The target is the flagellar protein FlgN from Eubacteriales.

Target sequence: MISQQVLSAASAAERQMYLALSEVEDLTQELAQAIDRQDQVSVRLFLSLRQEQINRLTEQKALLQHLCSQLPAESAALLQGILSGTPPSSCPEAEELSRQVERNRILLERVLRADLRSSQRLCGRDSFYGTR

Starting binder, the first baseline: MSIEILEDYAEFVKELPEVAGPGKSIAILVLVQGIGIYVFISDSPISEEIREEVSEAYEEIIEAVEDGDFERVLEIFEELIEKLRD

Here is the predicted structure of the unmutated complex.
Amino acid sequence: MISQQVLSAASAAERQMYLALSEVEDLTQELAQAIDRQDQVSVRLFLSLRQEQINRLTEQKALLQHLCSQLPAESAALLQGILSGTPPSSCPEAEELSRQVERNRILLERVLRADLRSSQRLCGRDSFYGTR
Amino acid sequence: MSIEILEDYAEFVKELPEVAGPGKSIAILVLVQGIGIYVFISDSPISEEIREEVSEAYEEIIEAVEDGDFERVLEIFEELIEKLRD
Repeated sequence: MISQQVLSAASAAERQMYLALSEVEDLTQELAQAIDRQDQVSVRLFLSLRQEQINRLTEQKALLQHLCSQLPAESAALLQGILSGTPPSSCPEAEELSRQVERNRILLERVLRADLRSSQRLCGRDSFYGTR
Repeated sequence: MSIEILEDYAEFVKELPEVAGPGKSIAILVLVQGIGIYVFISDSPISEEIREEVSEAYEEIIEAVEDGDFERVLEIFEELIEKLRD
């Protein structure tokens, strides 16, 4: 059983992670444009701003781990499962948290794909249509 | 959990020793940031000991990138993937 206070705190952390991931996505788009125009000053700026959001994500993850550490073992395992994407079959009050976790997982995949593409573009991985 | 994306990252890292040009070091930094995002937010049941091991691997990758030691980058990255798989 997980209290409403704990669920609310976990949801707040997941929302902060969503905001940070969304900012990384926006910065990755800005990074891609800076790469295309060969603006290395802006590229380094956007990498620095992305790192700030990564630190924010790390802080929120630590808060979630702290929340789990304050719970009895059964409740901690249940919350950890929800945060890992396990559907809360026996915990309907966690449905909103579960949806937030799922949205963050989808966004994470999108962000990581964009990150990889940006790295490939910096290495001159052109389509077979040509060079720069 | 998106293990497939880490495998795509690993595949690209294997290409890095063959890349030349001024964008290489920046591309590696972009890649390391992606690894950092994945490592710190993709898995909720990370114990404090695992979190510390992952954080140390991340810092070692950054140091290897700064040293230009791409062979070490690959080694650390593959070790990290194995830890996350288990």

Every structure and every effect on binding described here is computed, read from a structure prediction model's view of the interface, and none has been measured.

**Variant 1: Val30→Leu**

Q: Can I order Val30→Leu in the starting binder without worrying about losing binding?

A: Yes, binding is predicted to improve. Position 30 is in the binder's second helix, where Val30 packs against the target's Leu31, Leu47, Asp115 and Ser119. Leu30 keeps the two leucines and Ser119, and exchanges Asp115 for Ser118. The binder's Asp43 also gains packing on the target's Ser84. A likely reason is that the larger hydrophobic side chain covers this mostly greasy patch better. Leu30 joins the baseline.

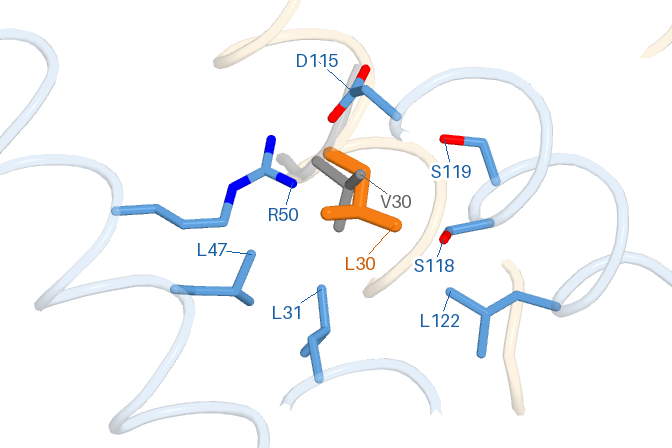
Val30→Leu, with the old side chain in gray, the new one in orange and target residues in blue, including Leu31, Leu47, Ser118 and Ser119. Dashes in these pictures mark polar contacts in a single prediction; the description keeps to bonds found in a majority of the models.

**Variant 2: Glu15→Lys, Leu16→Val, Gly34→Met**

Q: Is the Glu15→Lys, Leu16→Val, Gly34→Met variant a weaker or stronger partner for the target?

A: Weaker, by prediction. In the first helix, Glu15 forms a salt bridge with the target's Arg125. Lys15 gives that up and packs on Cys123 instead; lysine and arginine are both positive, so a lost attraction is a plausible part of the result. Leu16 has only a slight contact with Cys123, and Val16 has none that lasts. In the second helix, Met34 packs on the target's Arg50, Leu112 and Asp115, which Gly34 only grazes. Meanwhile the binder's Ala27 loses its contacts with Ser119 and Leu122. The three mutations arrive together, so none can be blamed alone. The baseline stays the same.

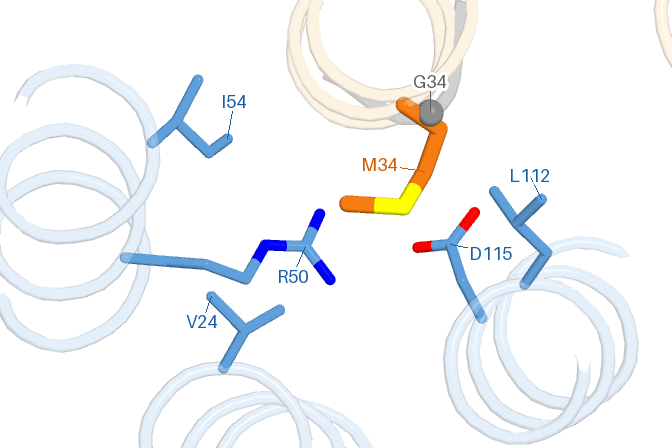
The Gly34→Met mutation, drawn with the target's Val24, Arg50, Ile54, Leu112 and Asp115.

**Variant 3: Leu31→Phe, Asp43→Asn**

Q: Does combining Leu31→Phe with Asp43→Asn make this binder a better binder?

A: No, a worse one, according to the model. The binder's Leu31, in the second helix, packs on the target's Ser119, while Phe31 hardly meets it. In the loop that follows, Asp43 pairs its negative charge with the target's Lys61 and packs on Ser84. Asn43 replaces the salt bridge with hydrogen bonds to Lys61 and to the backbone of Leu83, and its own backbone bonds to Ser84. The contacts at 43 look rich either way, so they don't explain the drop, and the pair leaves open which mutation matters. Neither is kept.

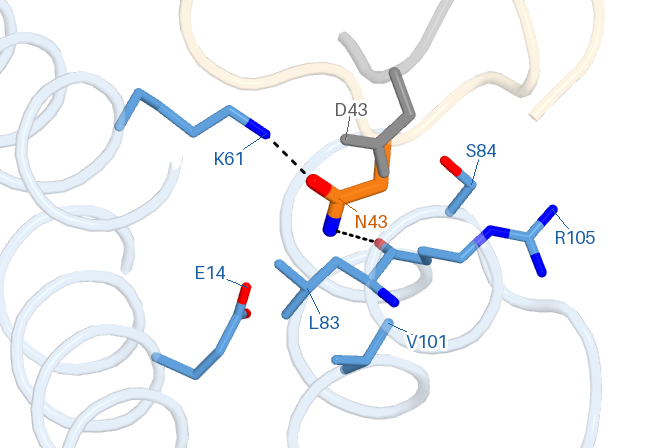
The Asp43→Asn mutation, drawn with target residues including Lys61, Leu83, Ser84 and Arg105.

**Variant 4: Ile26→Ala**

Q: Is Ile26→Ala deleterious to binding of the target?

A: Yes, it is predicted to be deleterious. Ile26 lies near the start of the binder's second helix and packs on the target's Val43 and Leu122. Ala26 still reaches Leu122 but loses Val43. This is probably a matter of size: alanine is hydrophobic too, but much smaller, so it buries less greasy surface. Ile26 stays in the baseline.

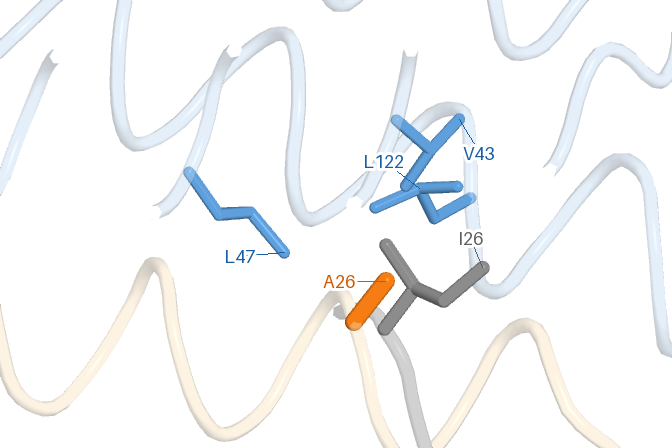
Ile26→Ala beside the target's Val43, Leu47 and Leu122.

**Variant 5: Gly34→Met**

Q: True or false: relative to the baseline, Gly34→Met on its own would favor binding to the target?

A: False; it is expected to disfavor binding. Gly34 has no side chain and only brushes the target's Arg50, Leu112 and Asp115. Met34 packs properly on Leu112, and the binder's Gln33 gains packing on Arg50. Against that, Ala27 loses its backbone hydrogen bond to Ser119. Perhaps a long side chain is too bulky where glycine lets the two chains sit close. This single mutation is predicted to hurt without the help of the others in variant 2. Gly34 remains.

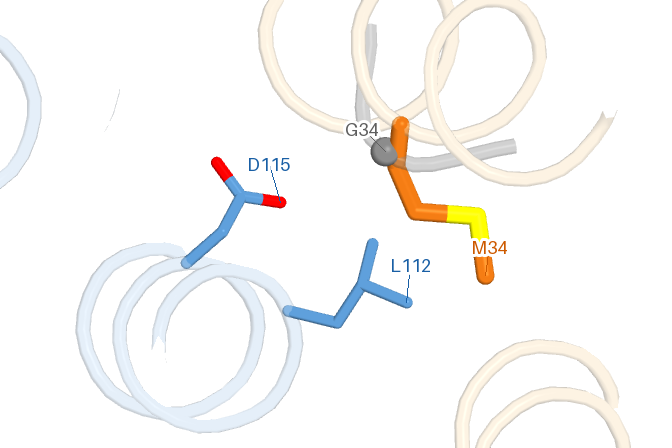
Gly34→Met beside the target's Leu112 and Asp115.

**Variant 6: Tyr9→Ile, Phe12→Ile, Gly34→Met**

Q: Hypothetically, would Tyr9→Ile, Phe12→Ile and Gly34→Met together make this binder worse at binding the target or better?

A: Much worse, the model suggests. Tyr9, in the first helix, hydrogen-bonds to the target's Asp115 and to the backbone of Leu112, and packs on Leu116. Ile9 keeps only a faint touch on Leu116, and its side chain can't hydrogen-bond, which may be a large part of the loss. One helical turn on, Phe12 packs on Leu116, Ser119, Gln120 and Cys123; Ile12 keeps just Ser119 and Gln120. Met34 packs on Asp115 and Leu116. Met34 is predicted to hurt alone, but the shares of Ile9 and Ile12 can't be separated here. The baseline is unchanged.

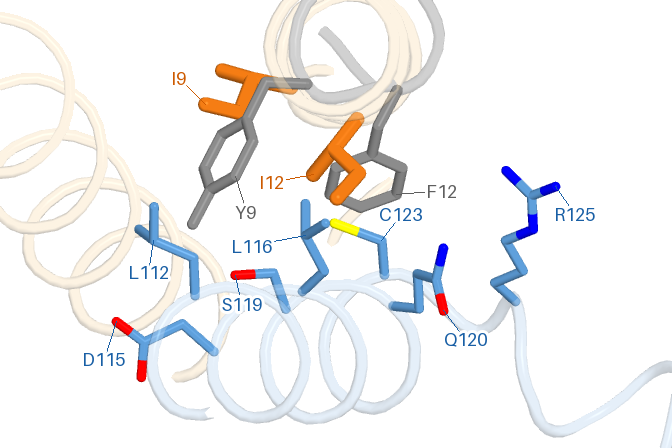
The Tyr9→Ile and Phe12→Ile mutations, drawn with target residues including Leu112, Asp115, Leu116, Ser119 and Cys123.

**Variant 7: Val19→Leu**

Q: Can I order Val19→Leu without worrying about losing binding?

A: No, binding is predicted to drop. Val19 sits in the loop after the first helix and packs on the target's Cys123. Leu19 packs on the same residue, and the binder's Gln33 even gains packing on Arg50. Nothing in these contacts accounts for the drop. The extra bulk may strain the loop, but that is only a guess. Val19 stays.

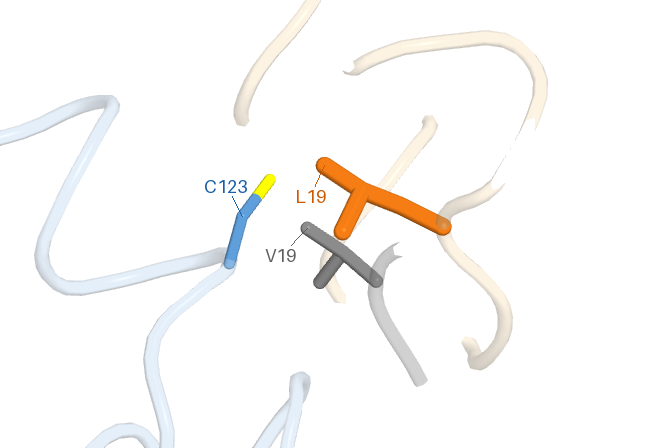
Val19→Leu beside the target's Cys123.

**Variant 8: Ile41→Val**

Q: Is the Ile41→Val variant a weaker or stronger partner for the target?

A: Weaker, in the model's estimate. Ile41, at the end of the second helix, packs on the target's Leu57 and Leu108. Val41 keeps both, adds Met17, and gains a hydrogen bond from its backbone to Lys61. On contacts alone this looks like a gain, so the contacts don't explain the result. Ile41 stays in the baseline for now.

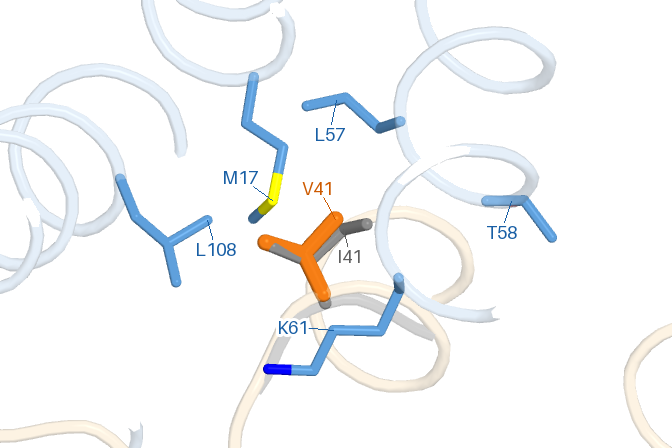
Ile41→Val beside target residues Met17, Leu57, Thr58, Lys61 and Leu108.

**Variant 9: Ser42→Gly**

Q: Does Ser42→Gly make this binder a better binder?

A: No, a far worse one by prediction. Ser42 is in the loop right after the second helix and makes only glancing contact with the target's Lys61 and Leu108. With Gly42, the model no longer settles on a trustworthy way for the two proteins to dock, so there are no new contacts to read. Glycine is the most flexible residue, and a looser loop is one possible cause. Ser42 stays.

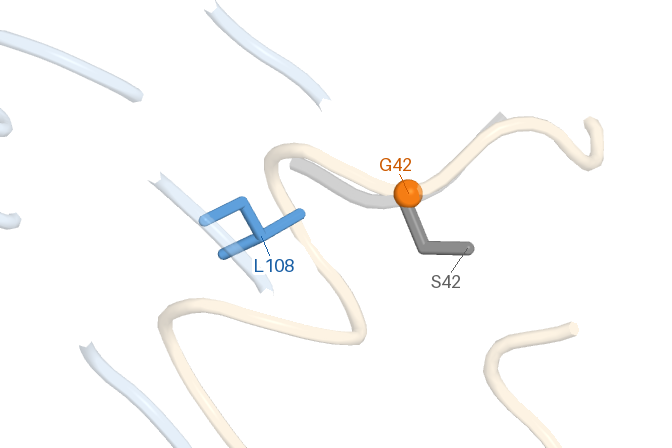
Ser42→Gly near the target's Leu108.

**Variant 10: Gly34→Pro**

Q: Is Gly34→Pro deleterious to binding of the target?

A: Yes, strongly deleterious, the model predicts. Gly34 lies well inside the second helix, lightly touching the target's Arg50, Leu112 and Asp115. With Pro34, the predicted docking becomes unreliable. Proline lacks the backbone hydrogen that a helix normally uses, so it probably disturbs the helix that carries much of the interface. Gly34 remains in the baseline.

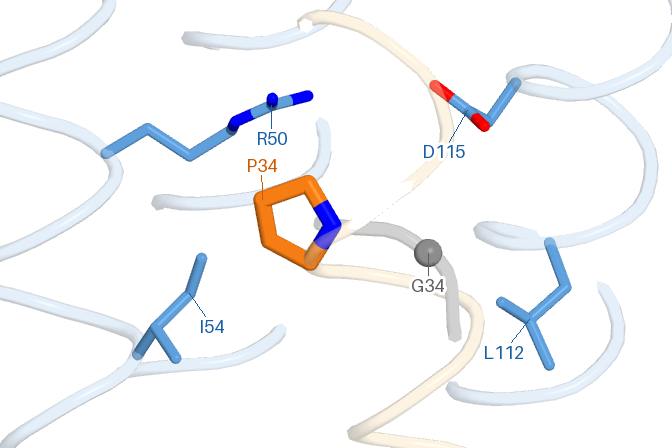
Gly34→Pro beside the target's Arg50, Ile54, Leu112 and Asp115.

**Variant 11: Tyr9→His**

Q: True or false: relative to the baseline, Tyr9→His would favor binding to the target?

A: False; it is predicted to disfavor binding heavily. Tyr9 offers the target both an aromatic ring, packed on Leu116, and hydrogen bonds to Asp115 and the backbone of Leu112. His9 is also aromatic and polar, yet the model finds no dependable arrangement of the complex with it. Histidine is smaller and lacks tyrosine's hydroxyl, which may be why it can't stand in. Tyr9 stays.

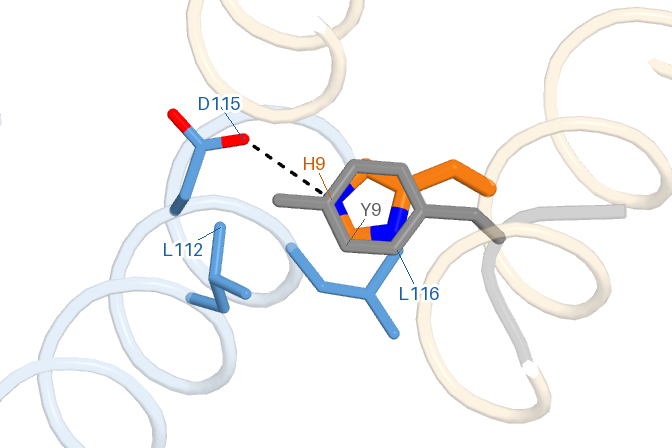
Tyr9→His beside the target's Leu112, Asp115 and Leu116.

**Variant 12: Ile37→Leu, Asp43→Asn, Tyr58→Gln**

Q: Hypothetically, would Ile37→Leu, Asp43→Asn and Tyr58→Gln together make this binder worse at binding the target or better?

A: Better, by prediction. Ile37, in the second helix, packs on the target's Ile54 and Leu112; Leu37 keeps both and adds Leu108. The other two positions lose contacts. Asn43 gives up the salt bridge to Lys61 and keeps its packing on Ser84. In the third helix, Tyr58 hydrogen-bonds to and packs on the target's Gln51, while Gln58 makes no lasting contact. The added hydrophobic contact at Leu37 may outweigh those losses, but no variant isolates it. All three mutations join Leu30 in the baseline.

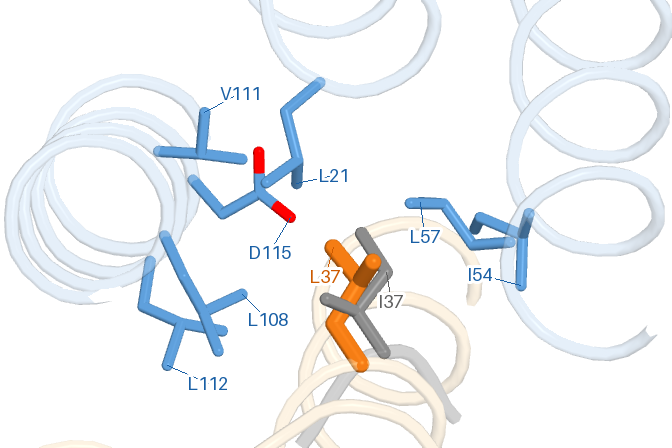
The Ile37→Leu mutation, drawn with target residues including Ile54, Leu57, Leu108 and Leu112.

**Variant 13: Arg51→Ala**

Q: Can I order Arg51→Ala without worrying about losing binding?

A: No, binding is expected to drop. Arg51 is in the third helix, at the edge of the interface, and just touches the target's Gln65. Ala51 touches nothing steadily. So little contact is lost that the contacts hardly explain the result; the loss of a positive charge is one possibility. Arg51 stays.

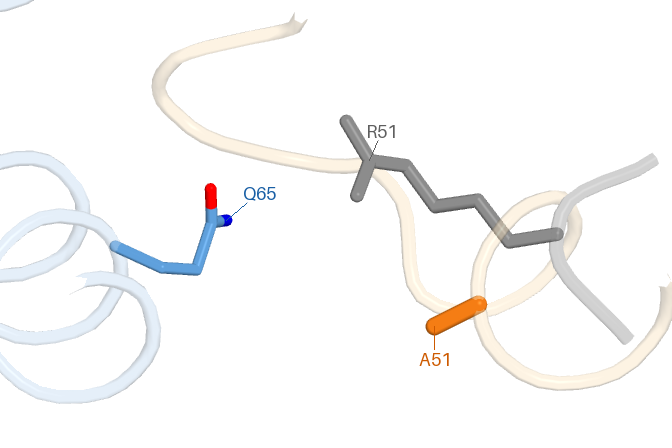
Arg51→Ala near the target's Gln65.

**Variant 14: Leu29→Ala, Asn43→Ala**

Q: Is the Leu29→Ala, Asn43→Ala variant a weaker or stronger partner for the target?

A: Much weaker, it appears from the model. Leu29, in the second helix, only skims the target's Leu47, and Ala29, oddly, packs on it. Asn43 packs on Ser84, whereas Ala43 merely grazes Ser84 and Lys61, perhaps because it is smaller. The binder's Ala27 also loses its backbone hydrogen bond to Ser119 and its packing on Leu122. The two mutations can't be told apart, and neither enters the baseline.

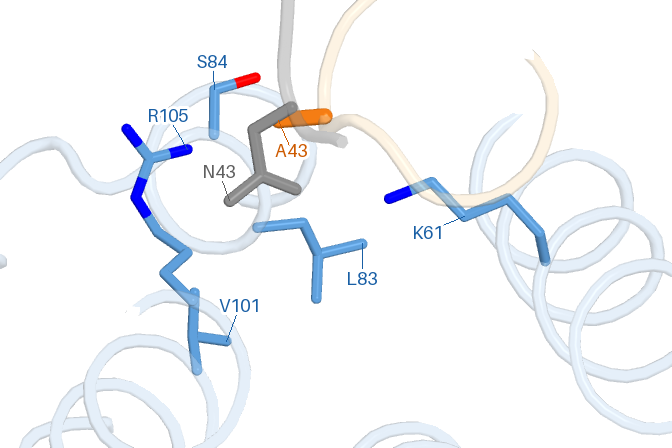
The Asn43→Ala mutation, drawn with target residues including Lys61, Leu83, Ser84 and Arg105.

**Variant 15: Phe12→Ile, Ile41→Val**

Q: Does combining Phe12→Ile with Ile41→Val make this binder a better binder?

A: Yes, a far better one by prediction. Phe12 packs on the target's Leu116, Ser119, Gln120 and Cys123, and Ile12 keeps only Ser119 and Gln120. Val41 retains what Ile41 has: packing on Leu57 and Leu108, and a backbone hydrogen bond to Lys61. Elsewhere in the binder, Asp8 gains Leu116, Leu29 gains Leu47 and Gln33 gains Arg50, while Tyr9 loses its bond to the backbone of Leu112 and Ala27 its contacts with Ser119. This mixed tally doesn't explain so large a gain. Ile41→Val is predicted to hurt alone in an earlier baseline, and Phe12→Ile is never tested alone, so the credit belongs to the pair. Both are carried forward.

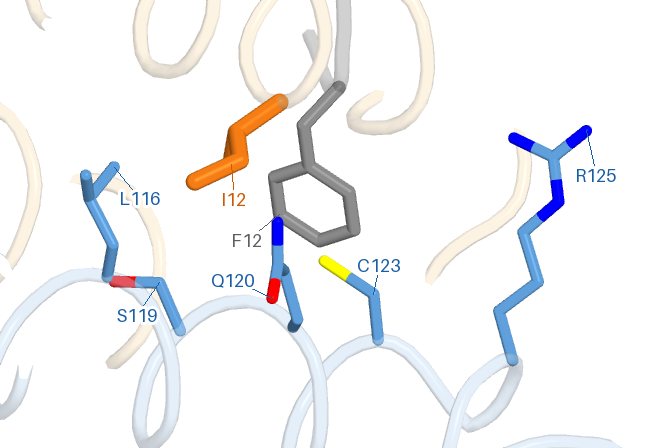
The Phe12→Ile mutation, drawn with the target's Leu116, Ser119, Gln120, Cys123 and Arg125.

**Variant 16: Leu30→Tyr**

Q: Is Leu30→Tyr deleterious to binding of the target?

A: Yes, severely so in the model. In this baseline Leu30 lies close to many target residues, among them Leu31, Leu47 and Ser119, but touches each only lightly. Tyr30 packs on those three and on Arg50, Asp115, Ser118 and Leu122, and hydrogen-bonds to Ser118. More contacts come with a much poorer prediction. Tyrosine may simply be too big for this crowded spot, and the binder's Leu29 does lose its packing on Leu47. Leu30 stays.

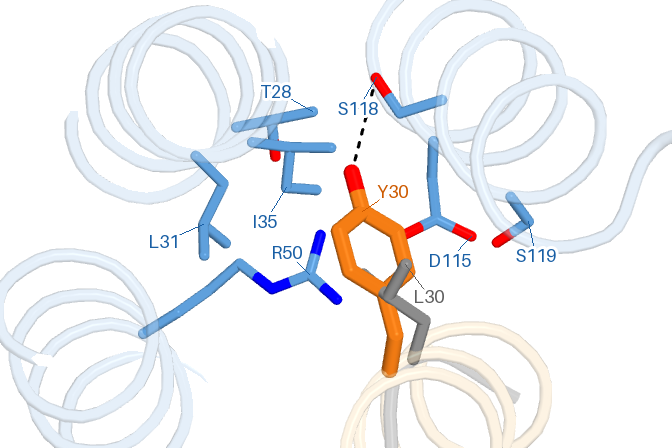
Leu30→Tyr beside target residues including Leu31, Arg50, Asp115, Ser118 and Ser119.

**Variant 17: Arg51→Lys**

Q: True or false: relative to the baseline, Arg51→Lys would favor binding to the target?

A: True, by prediction. Neither Arg51 nor Lys51 has a steady contact with the target. The only listed change is elsewhere, where the binder's Leu30 now packs firmly on Leu47. Lysine preserves the positive charge that alanine removes in variant 13, which fits both results, but it doesn't say why lysine should beat arginine. Lys51 joins the baseline.

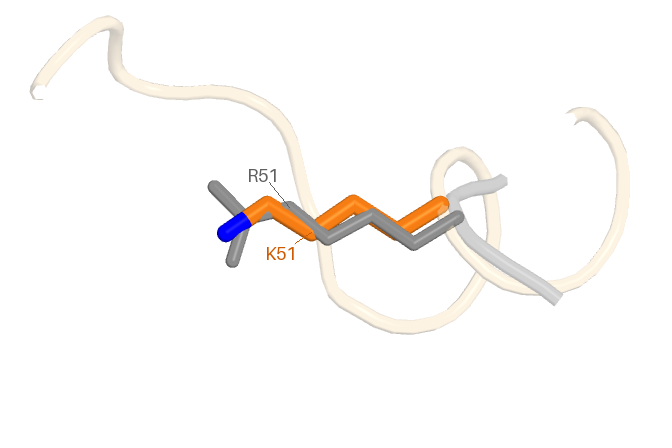
Arg51→Lys, with no target residue close enough to be drawn.

**Variant 18: Met1→Val, Val41→Trp**

Q: Hypothetically, would Met1→Val and Val41→Trp together make this binder worse at binding the target or better?

A: Far worse, the model predicts. Met1, at the binder's very start, packs on the target's Leu108, Glu109 and Leu112; the shorter Val1 keeps only Glu109. Trp41 packs on Leu108 and Leu112, but loses Leu57 and the backbone hydrogen bond to Lys61. Asn43 next door loses its hydrogen bond to Lys61 as well. Tryptophan's bulk probably disturbs this corner, though the share of each mutation is unknown. Neither is kept.

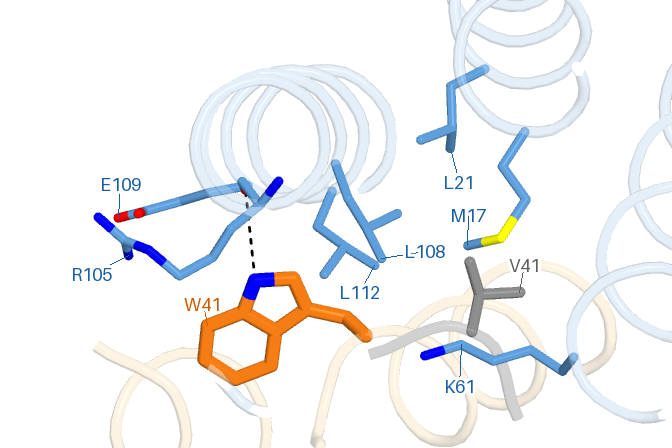
The Val41→Trp mutation, drawn with target residues including Met17, Lys61, Leu108 and Leu112.

**The best design**

The best design overall is the baseline as variant 17 leaves it, with Leu30, Leu37, Asn43, Gln58, Ile12, Val41 and Lys51. It is predicted to bind far better than the starting binder.

Final binder: MSIEILEDYAEIVKELPEVAGPGKSIAILLLVQGIGLYVFVSNSPISEEIKEEVSEAQEEIIEAVEDGDFERVLEIFEELIEKLRD

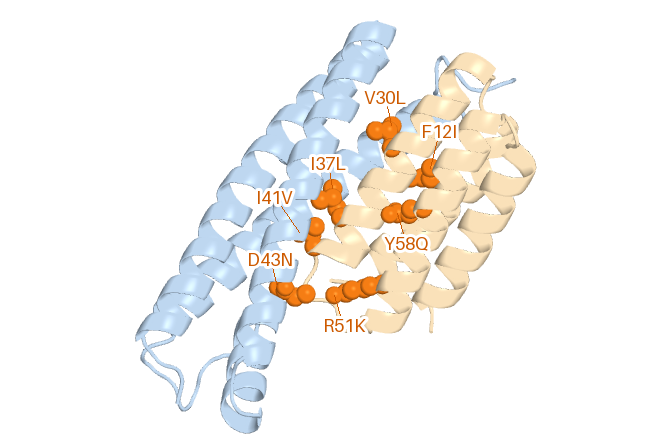
The whole final complex, with the target in pale blue, the binder in pale orange and the side chains that differ from the start as orange spheres.

**What this target wants from a binder**

The predictions favor a binder that lays hydrophobic side chains of moderate size along the target's helices. Ile26 covers Val43 and Leu122, and shrinking it to alanine is predicted to cost binding. Position 30 favors leucine over both valine and tyrosine. Leu37, facing Ile54, Leu108 and Leu112, and the pair Ile12 with Val41 belong to improved combinations, so their separate worth is unproven.

Polar groups matter at chosen points. Tyr9 looks hard to replace: histidine fails in the model, and isoleucine does too, though in company. Its ring packs on Leu112 and Leu116 while it hydrogen-bonds to Asp115. Gln33 bonds to Arg50, Gln51 and the backbone of Leu47, and looks worth keeping, although it is never varied. Asn43 bonds to Lys61 and the backbone of Leu83 in the final design, but its results always come mixed with other mutations. At position 51, a positive charge seems preferable to alanine, even without direct contact.

The predictions advise against filling Gly34 with methionine or proline, loosening Ser42 to glycine, or enlarging Val19 to leucine. Tryptophan at 41 is suspect, but is tested only alongside a change at Met1. Finally, a longer list of contacts is no guarantee: Tyr30 gains many and is still predicted to bind far worse.